# Tuning an antibody Fv against SdhE

SdhE is a small assembly factor from Gammaproteobacteria that helps attach the cofactor FAD to succinate dehydrogenase. The site considered here is mostly helical, with a few loop residues, and mixes hydrophobic and charged side chains.

The target: MTQKAKLKWHCRRGMRELDLLLEGFLVNRYKALSAADRAGFERLLDCRNEDLMTWLIDGGSPQDEQLAGIVDQIRTQYSS

The starting Fv: VH: QVQLQESGPGLVKPSETLSLTCTVSGFSVTKNLWHWVRQAPGKGLEWLGVIFGSEVTSYNTPFTSRLTISVDTSKNQFSLKLSSVTAADTAVYYCARTFRFLTDHWGQGTLVTVSS VL: EIVLTQSPDFQSVTPKEKVTITCRASQSVSSFLHWYQQKPDQSPKLLIKHASTLMSGIPSRFSGSGSGTDFTLTINSLEAEDAATYYCQQYLSTPDTFGQGTKLEIK

Structure prediction before any mutation:
């Protein structure tokens, strides 16, 4: 199983918008990320669904600077 | 203002492919979630599927083998193709937008009749 | 798939009366439930988001409540313009599902 296939599987959380946002970012942006930002995205996928919903949908921000950077990139890609 | 408008043939023969286009104005089709929903005459609403960006789709289980949703970014449109149609596919077809869990914009709907 | 069952299917109602429509989910959808109004020959209109929050421009006679599996849409003083079919929709997980609808008519 390729790295991208593993990540795609971890993007599937069972929550409609969340799954689509995470998979969309993986498909569209992951390959162009720096190694540090790729690691940040992989860390984000280990977070709880409640936290991801807060950050990606409801407008909160994580305290962790690496996670905050990735959350901002995902939100920017899918807002306005 | 975000506006959605369905277009396509109103009559399709059995076994052929139903093809509809939703033209989006006021917002980029590459953002947000774009849905197709249908309603058979006298029946309730049935969700068909969704596309996000240009490539990420999720289809309702009965339609996975027959349904394709795609995006044309140059025309700011997204489309539905439903193959091998029968009379059971006769319905009003709606396109709709979801933003932050809100399906707040719907097209006017277009009736597609499947008949010989 | 999460099945939503509405009750009643149909109700004939006198103006100014209180109307209650229920939606029961086959498994918890938390508060990820919308209510729509659909008038004849029109597209659905979002009334209440996230179980209980009225959309902008919706009259205050409409209200929603509930979480988990049991949800209620209430119209506290029915007006003639409220004659329509009402649908609940869960949006927690794919596939999105709708209730079968509740048709309200004015006596």
């Amino acid at each position: 199983m390729t790295q991208k296939a593993k990540l795609k599987w971890h993007c599937r959380r069972g929550m409609r918008e969340l799954d689509l946002l995470l998979e969309g970012f993986l498909v569209n942006r992951y390959k162009a990320l720096s190694a540090a930002d790729r690691a940040g995205f992989e860390r984000l996928l280990d977070c709880r669904n409640e936290d991801l919903m807060t950050w990606l949908i409801d407008g909160g921000s994580p305290q962790d600077e690496q996670l905050a950077g990735i959350v901002d990139q995902i939100r920017t890609q899918y807002s306005s | 203002q975000v506006q959605l408008q369905e277009s396509g043939p109103g009559l399709v023969k059995p076994s052929e492919t139903l093809s509809l286009t939703c033209t989006v104005s006021g917002f980029s089709v590459t953002k947000n979630l774009w849905h197709w929903v249908r309603q058979a005459p006298g029946k309730g609403l049935e969700w068909l599927g969704v596309i996000f960006g240009s490539e990420v789709t999720s289809y309702n289980t009965p339609f996975t083998s027959r349904l394709t949703i795609s995006v044309d970014t140059s025309k700011n449109q997204f489309s539905l193709k439903l193959s091998s149609v029968t009379a059971a596919d006769t319905a009003v077809y709606y396109c709709a937008r979801t933003f932050r869990f809100l399906t707040d914009h719907w097209g006017q709907g277009t009736l597609v009749t499947v008949s010989s | 798939e999460i099945v939503l069952t509405q009750s009643p299917d149909f109700q004939s109602v006198t103006p100014k009366e209180k109307v209650t429509i229920t939606c029961r989910a086959s498994q918890s959808v938390s508060s990820f439930l919308h209510w729509y109004q659909q008038k004849p020959d029109q597209s659905p209109k979002l009334l209440i988001k996230h179980a209980s929050t009225l959309m902008s421009g919706i009259p205050s006679r409409f209200s929603g409540s509930g979480s988990g599996t049991d949800f209620t849409l209430t119209i506290n003083s029915l007006e003639a313009e409220d004659a329509a079919t009402y649908y609940c929709q869960q949006y927690l997980s794919t596939p999105d599902t709708f209730g079968q609808g509740t048709k309200l008519e004015i006596k």

Binder residues are marked VH or VL and numbered sequentially along each chain; unmarked residues belong to SdhE. At the start, VH Leu33, VH Val50 and VH Phe52 gather around Leu20, VH Phe101 lies against Glu17, Met53 and Ile57, and VL Asp96 forms a salt bridge with Arg16.

All structures and effects on binding are computed, not measured. Each variant is built from and compared with the reference, the best design so far.

## VH N32H + VL T94L

The predicted effect of VH N32H + VL T94L is stronger binding, and the variant becomes the reference. VL Leu94 keeps threonine's contact with Arg16 and also reaches Leu20, a natural hydrophobic partner. VH Asn32 only grazes Tyr78, whereas histidine makes a backbone-to-backbone hydrogen bond with it. Elsewhere, VH Lys31 settles against Tyr78 and the VH Phe101 backbone bonds to Arg16. Either change, or both, could be responsible.

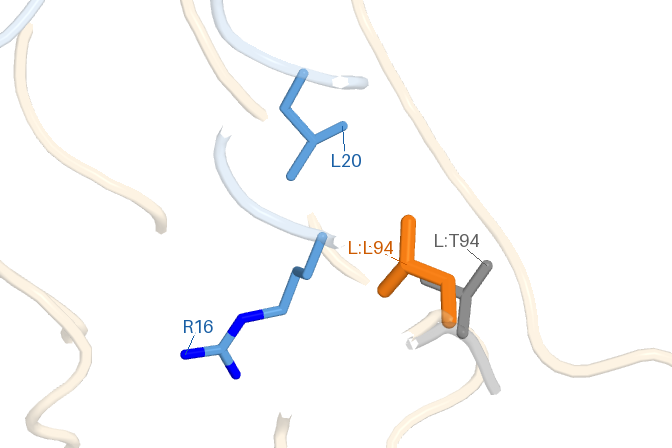
VL T94L beside Arg16 and Leu20, with the old side chain gray, the new one orange and target residues blue. The close-ups each come from a single predicted structure, whose polar contacts are dashed; only those that persist from model to model count as bonds in the text.

## VH T98E

Following VH T98E, the Fv is predicted to bind much more weakly. The threonine lies at the edge of contact with Arg16, Glu17 and Tyr78. The variant cannot be placed reliably, so a cramped charge or repulsion from Glu17 is only a guess.

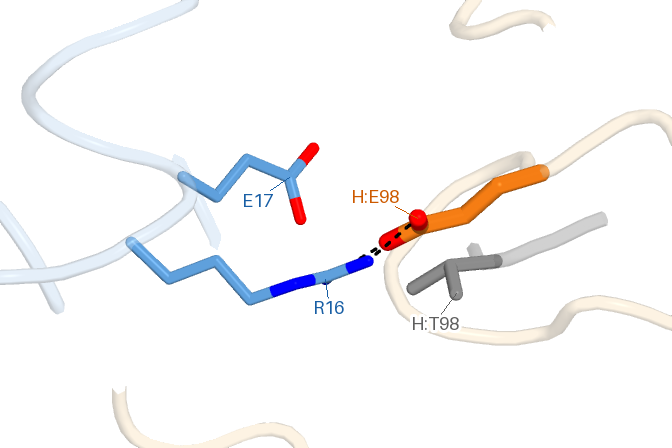
VH T98E with Arg16 and Glu17.

## VH K31Y

Given VH K31Y, the variant is expected to fall short of the reference. Lysine touches Tyr78 and hydrogen-bonds to the Thr76 backbone. Tyrosine spreads along Gln77 through Ser80 but loses that bond, which the broader contact apparently cannot replace.

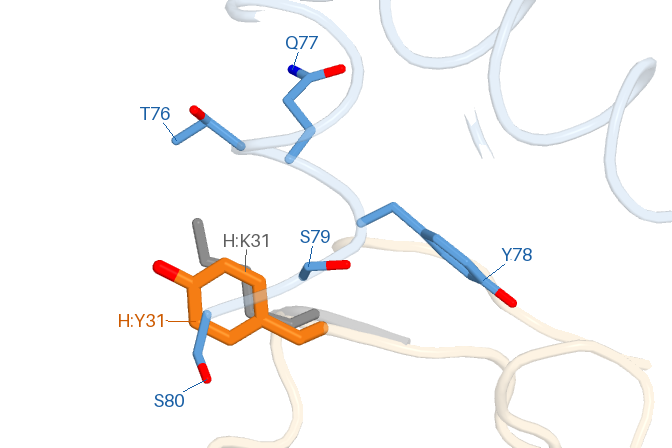
VH K31Y with Thr76 through Ser80.

## VH F52Y

Under VH F52Y, predicted binding improves, and the change is carried forward. The ring still rests on Leu20, Leu21, Gly24 and Tyr78, giving up contact with Gln77 while gaining a hydrogen bond to the Tyr78 backbone. The hydroxyl probably adds a polar anchor at little cost to the hydrophobic fit.

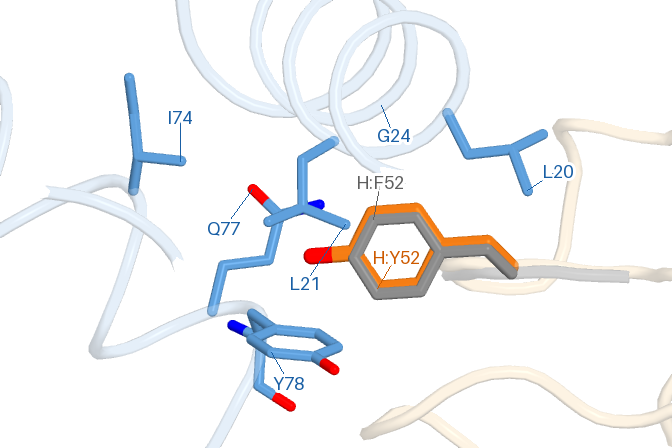
VH F52Y with Leu20, Leu21, Gly24, Gln77 and Tyr78.

## VH K31L

Once VH K31L is introduced, the Fv is modelled as a weaker binder. Leucine keeps the contacts with Tyr78 and Ser80 and adds Ser79, but its side chain cannot hydrogen-bond to Thr76. Losing that bond, as tyrosine does, looks like the shared problem.

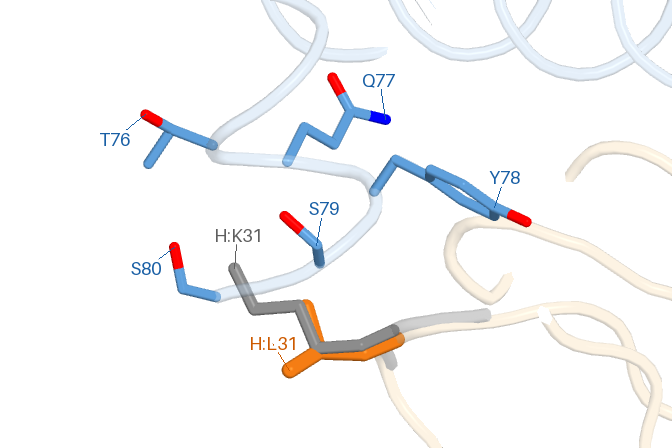
VH K31L with Thr76 through Ser80.

## VH V56T

The calculation places VH V56T below the reference. Valine leans on Glu23 and Val27, while threonine touches Leu20, Glu23 and Gly24. The two are similar in size, so the cost may come from swapping a methyl for a hydroxyl and losing the hydrophobic contact with Val27.

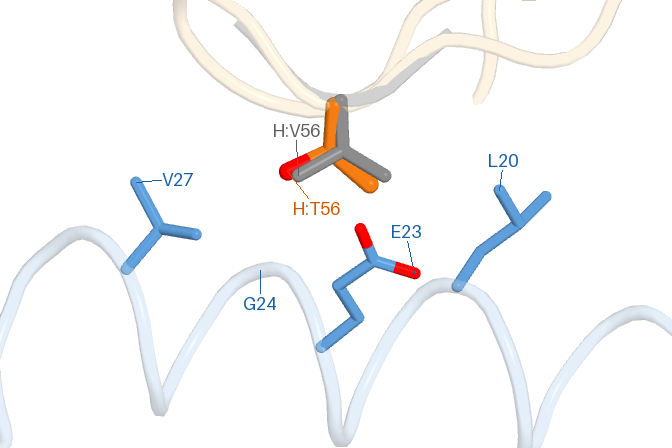
VH V56T with Leu20, Glu23, Gly24 and Val27.

## VH G53E + VL F32R

The effect of VH G53E + VL F32R is predicted to be far weaker binding. VH Gly53 bonds to Asn28 through its backbone; glutamate touches Gly24 and hydrogen-bonds to Asn28 and Gln77. VL Arg32 contacts Met53, as phenylalanine does. However, Tyr78 loses its contact with VH Lys31 and its bonds to VH His32 and VH Tyr52. A side chain replacing glycine may displace that network, though the arginine could also contribute.

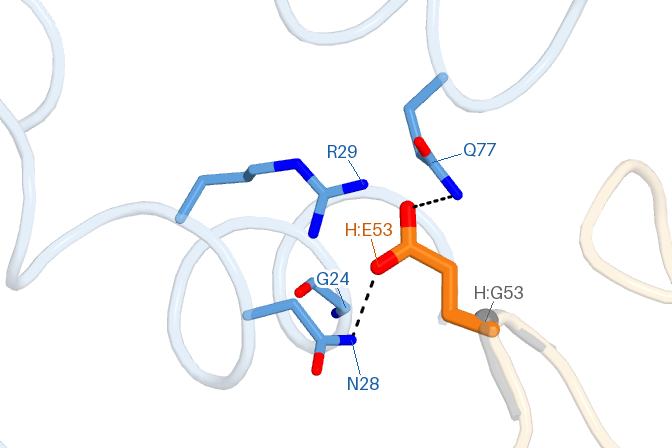
VH G53E with Gly24, Asn28, Arg29 and Gln77.

## VL L92N

Following VL L92N, the Fv binds much more weakly in the model. The backbone bond from this position to Arg16 survives, but leucine's contact with Met15 disappears, as does the bond from VH Phe101 to Arg16. A polar amide is probably a poor partner for the greasy methionine.

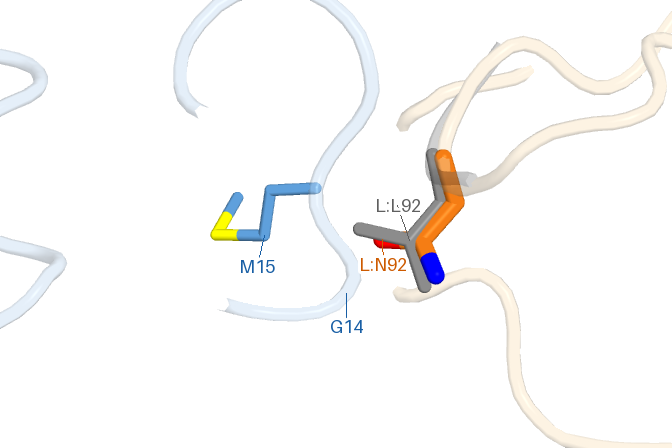
VL L92N with Gly14 and Met15.

## VH F101I + VL S93R

Given VH F101I + VL S93R, binding is expected to fall below that of the reference. VH Ile101 retains the backbone bond to Glu17, but loses the one to Arg16 and the ring's packing against Glu17, Met53 and Ile57. VL Ser93 only skims Gly14 and Arg16, whereas arginine bonds to the Gly14 backbone, and VL Tyr91 gains contact with Arg16. The missing ring plausibly outweighs these gains.

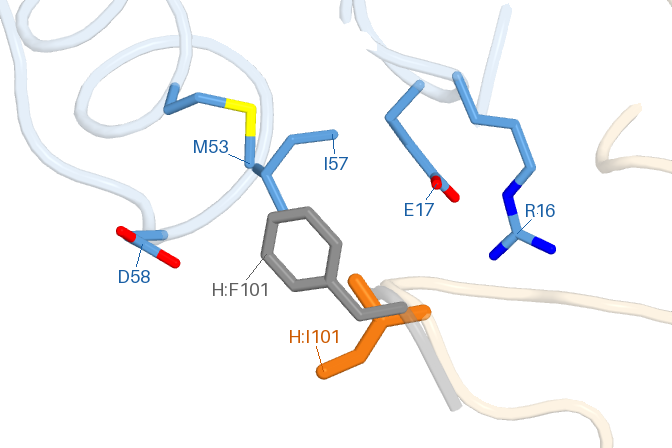
VH F101I with Arg16, Glu17, Met53 and Ile57.

## VH V50A + VH R100K

Under VH V50A + VH R100K, predicted binding is badly impaired. In the reference, VH Val50 touches Leu20, while VH Arg100 lies against Ile57, bonds to its backbone and uses its own backbone to bond to Tyr78. Shorter side chains might loosen both spots, but without a trustworthy model of the complex the cause stays open.

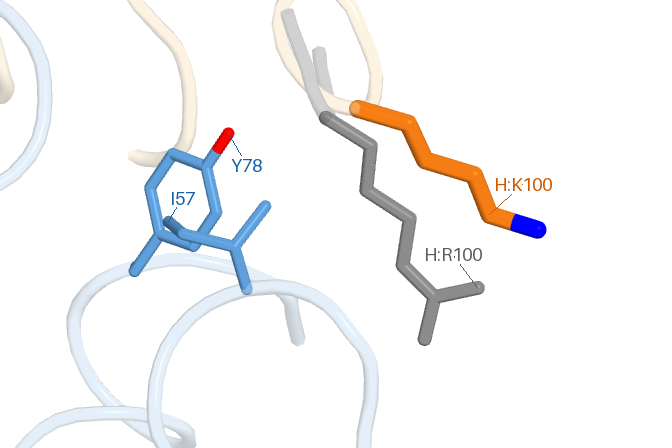
VH R100K with Ile57 and Tyr78, the variant overlaid on the reference pose.

## VH H32V + VH V56R

Once VH H32V + VH V56R is introduced, the Fv becomes a much weaker predicted binder. The changes replace the histidine whose backbone pairs with Tyr78 and the valine beside Glu23 and Val27. Arginine might seem suited to Glu23, but no dependable placement emerges, and neither change can be singled out.

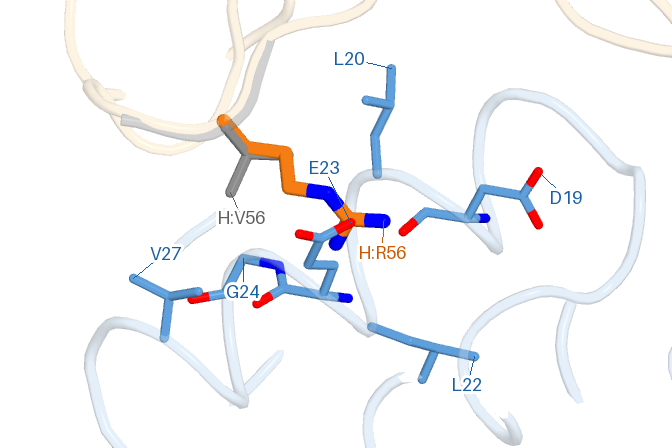
VH V56R with Leu20, Glu23, Gly24 and Val27, the variant overlaid on the reference pose.

## VH H35Q

Computed binding puts VH H35Q far below the reference. Both histidine and glutamine merely brush Arg16, so target contacts do not explain the drop. The histidine may help support the antibody's own loops.

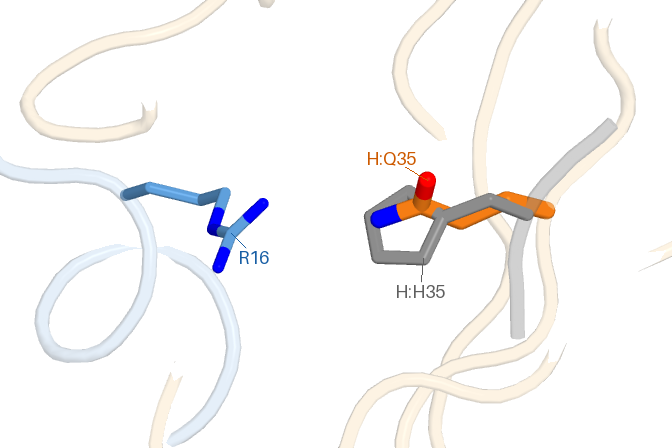
VH H35Q with Arg16.

## VH W34L + VH F101G

The effect of VH W34L + VH F101G is expected to be a steep drop in binding strength. Neither residue at VH position 34 steadily contacts SdhE, though the tryptophan may brace the domain. VH Gly101 keeps only the backbone bond to Glu17, leaving Met53 and Ile57 without the ring. New hydrogen bonds form elsewhere to Arg16, Glu17 and Gln77, but Tyr78 loses its VH Lys31 contact and its bonds to VH His32 and VH Tyr52. Either change could drive this rearrangement.

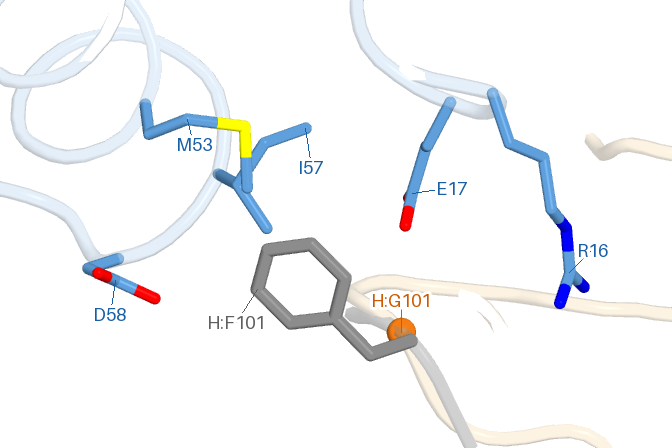
VH F101G with Arg16, Glu17, Met53 and Ile57.

## VH Y52L + VL L92K

Following VH Y52L + VL L92K, the Fv is predicted to bind far more weakly. VH Leu52 still touches Leu20, Leu21 and Tyr78, but loses Gly24 and tyrosine's hydrogen bond. VL Lys92, like asparagine earlier, keeps its backbone bond to Arg16 but lets go of Met15. Backbone bonds from VH Arg100 to Tyr78 and VH Phe101 to Arg16 also vanish. The earlier single changes suggest that both positions contribute.

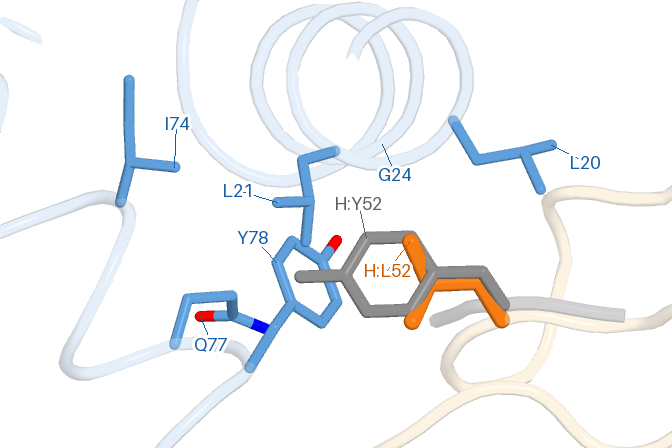
VH Y52L with Leu20, Leu21, Gly24 and Tyr78.

## VH E55T

Given VH E55T, the variant is expected to surpass the reference, and it takes over that role. Glutamate only rests against Val27. Threonine keeps that contact and hydrogen-bonds to Asn28, while VH Tyr52 picks up Gln77. A short side chain offering a methyl and a hydroxyl seems well matched to adjacent nonpolar and polar residues.

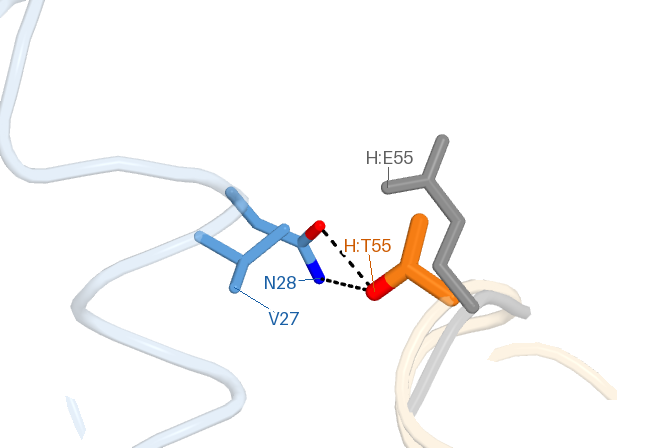
VH E55T with Val27 and Asn28.

## VL Y91F

Under VL Y91F, predicted binding is roughly preserved, and the reference keeps its tyrosine. Tyrosine sits against Arg16, whereas phenylalanine hardly reaches Arg16 or Glu17, and VH Arg100 loses a bond to the Asp58 backbone. These contacts seem to matter little.

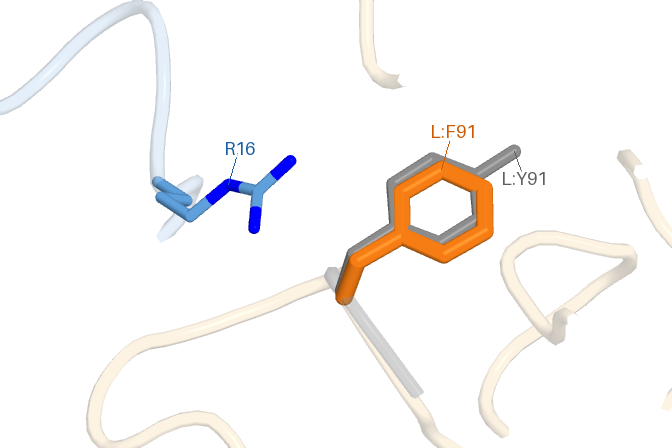
VL Y91F with Arg16.

## VH N32H + VH F52Y + VH E55T + VL T94L

The best design overall carries these four changes. It is predicted to bind far better than the starting Fv, and its interface is modelled with confidence.

The final Fv: VH: QVQLQESGPGLVKPSETLSLTCTVSGFSVTKHLWHWVRQAPGKGLEWLGVIYGSTVTSYNTPFTSRLTISVDTSKNQFSLKLSSVTAADTAVYYCARTFRFLTDHWGQGTLVTVSS VL: EIVLTQSPDFQSVTPKEKVTITCRASQSVSSFLHWYQQKPDQSPKLLIKHASTLMSGIPSRFSGSGSGTDFTLTINSLEAEDAATYYCQQYLSLPDTFGQGTKLEIK

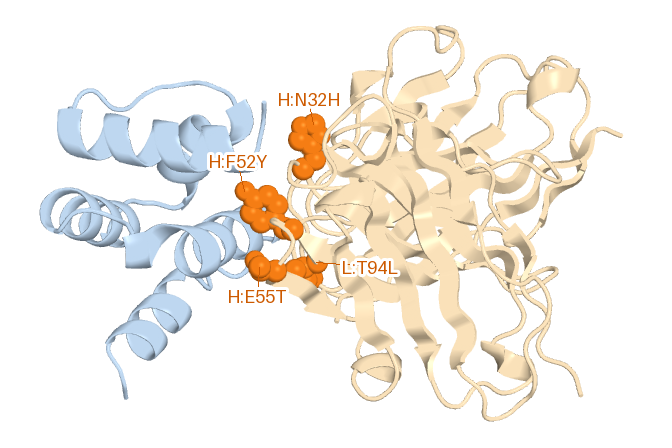
The final complex, with SdhE pale blue, the Fv pale orange and side chains that differ from the start as orange spheres.

## What SdhE wants from a binder

The predictions favor hydrogen bonds to the target backbone at Thr76 and Tyr78, made by the side chains of VH Lys31 and VH Tyr52 and the backbones of VH His32 and VH Arg100. Beside Val27 and Asn28, they favor compact side chains: polar VH Thr55 and nonpolar VH Val56.

They also favor hydrophobic cover, with VL Leu92 on Met15 and, judging only from paired changes, aromatic VH Phe101 on Met53 and Ile57, and VH Val50 and VL Leu94 on Leu20. VL Asp96 retains its salt bridge to Arg16, though its importance is untested.

The models argue against polar replacements for VL Leu92 or VH Val56, trading VH Lys31 for broader packing, and probably a large side chain in place of VH Gly53. VH His35 and VH Thr98 are best kept too: they scarcely touch SdhE, yet the replacement tried at each sharply lowers predicted binding.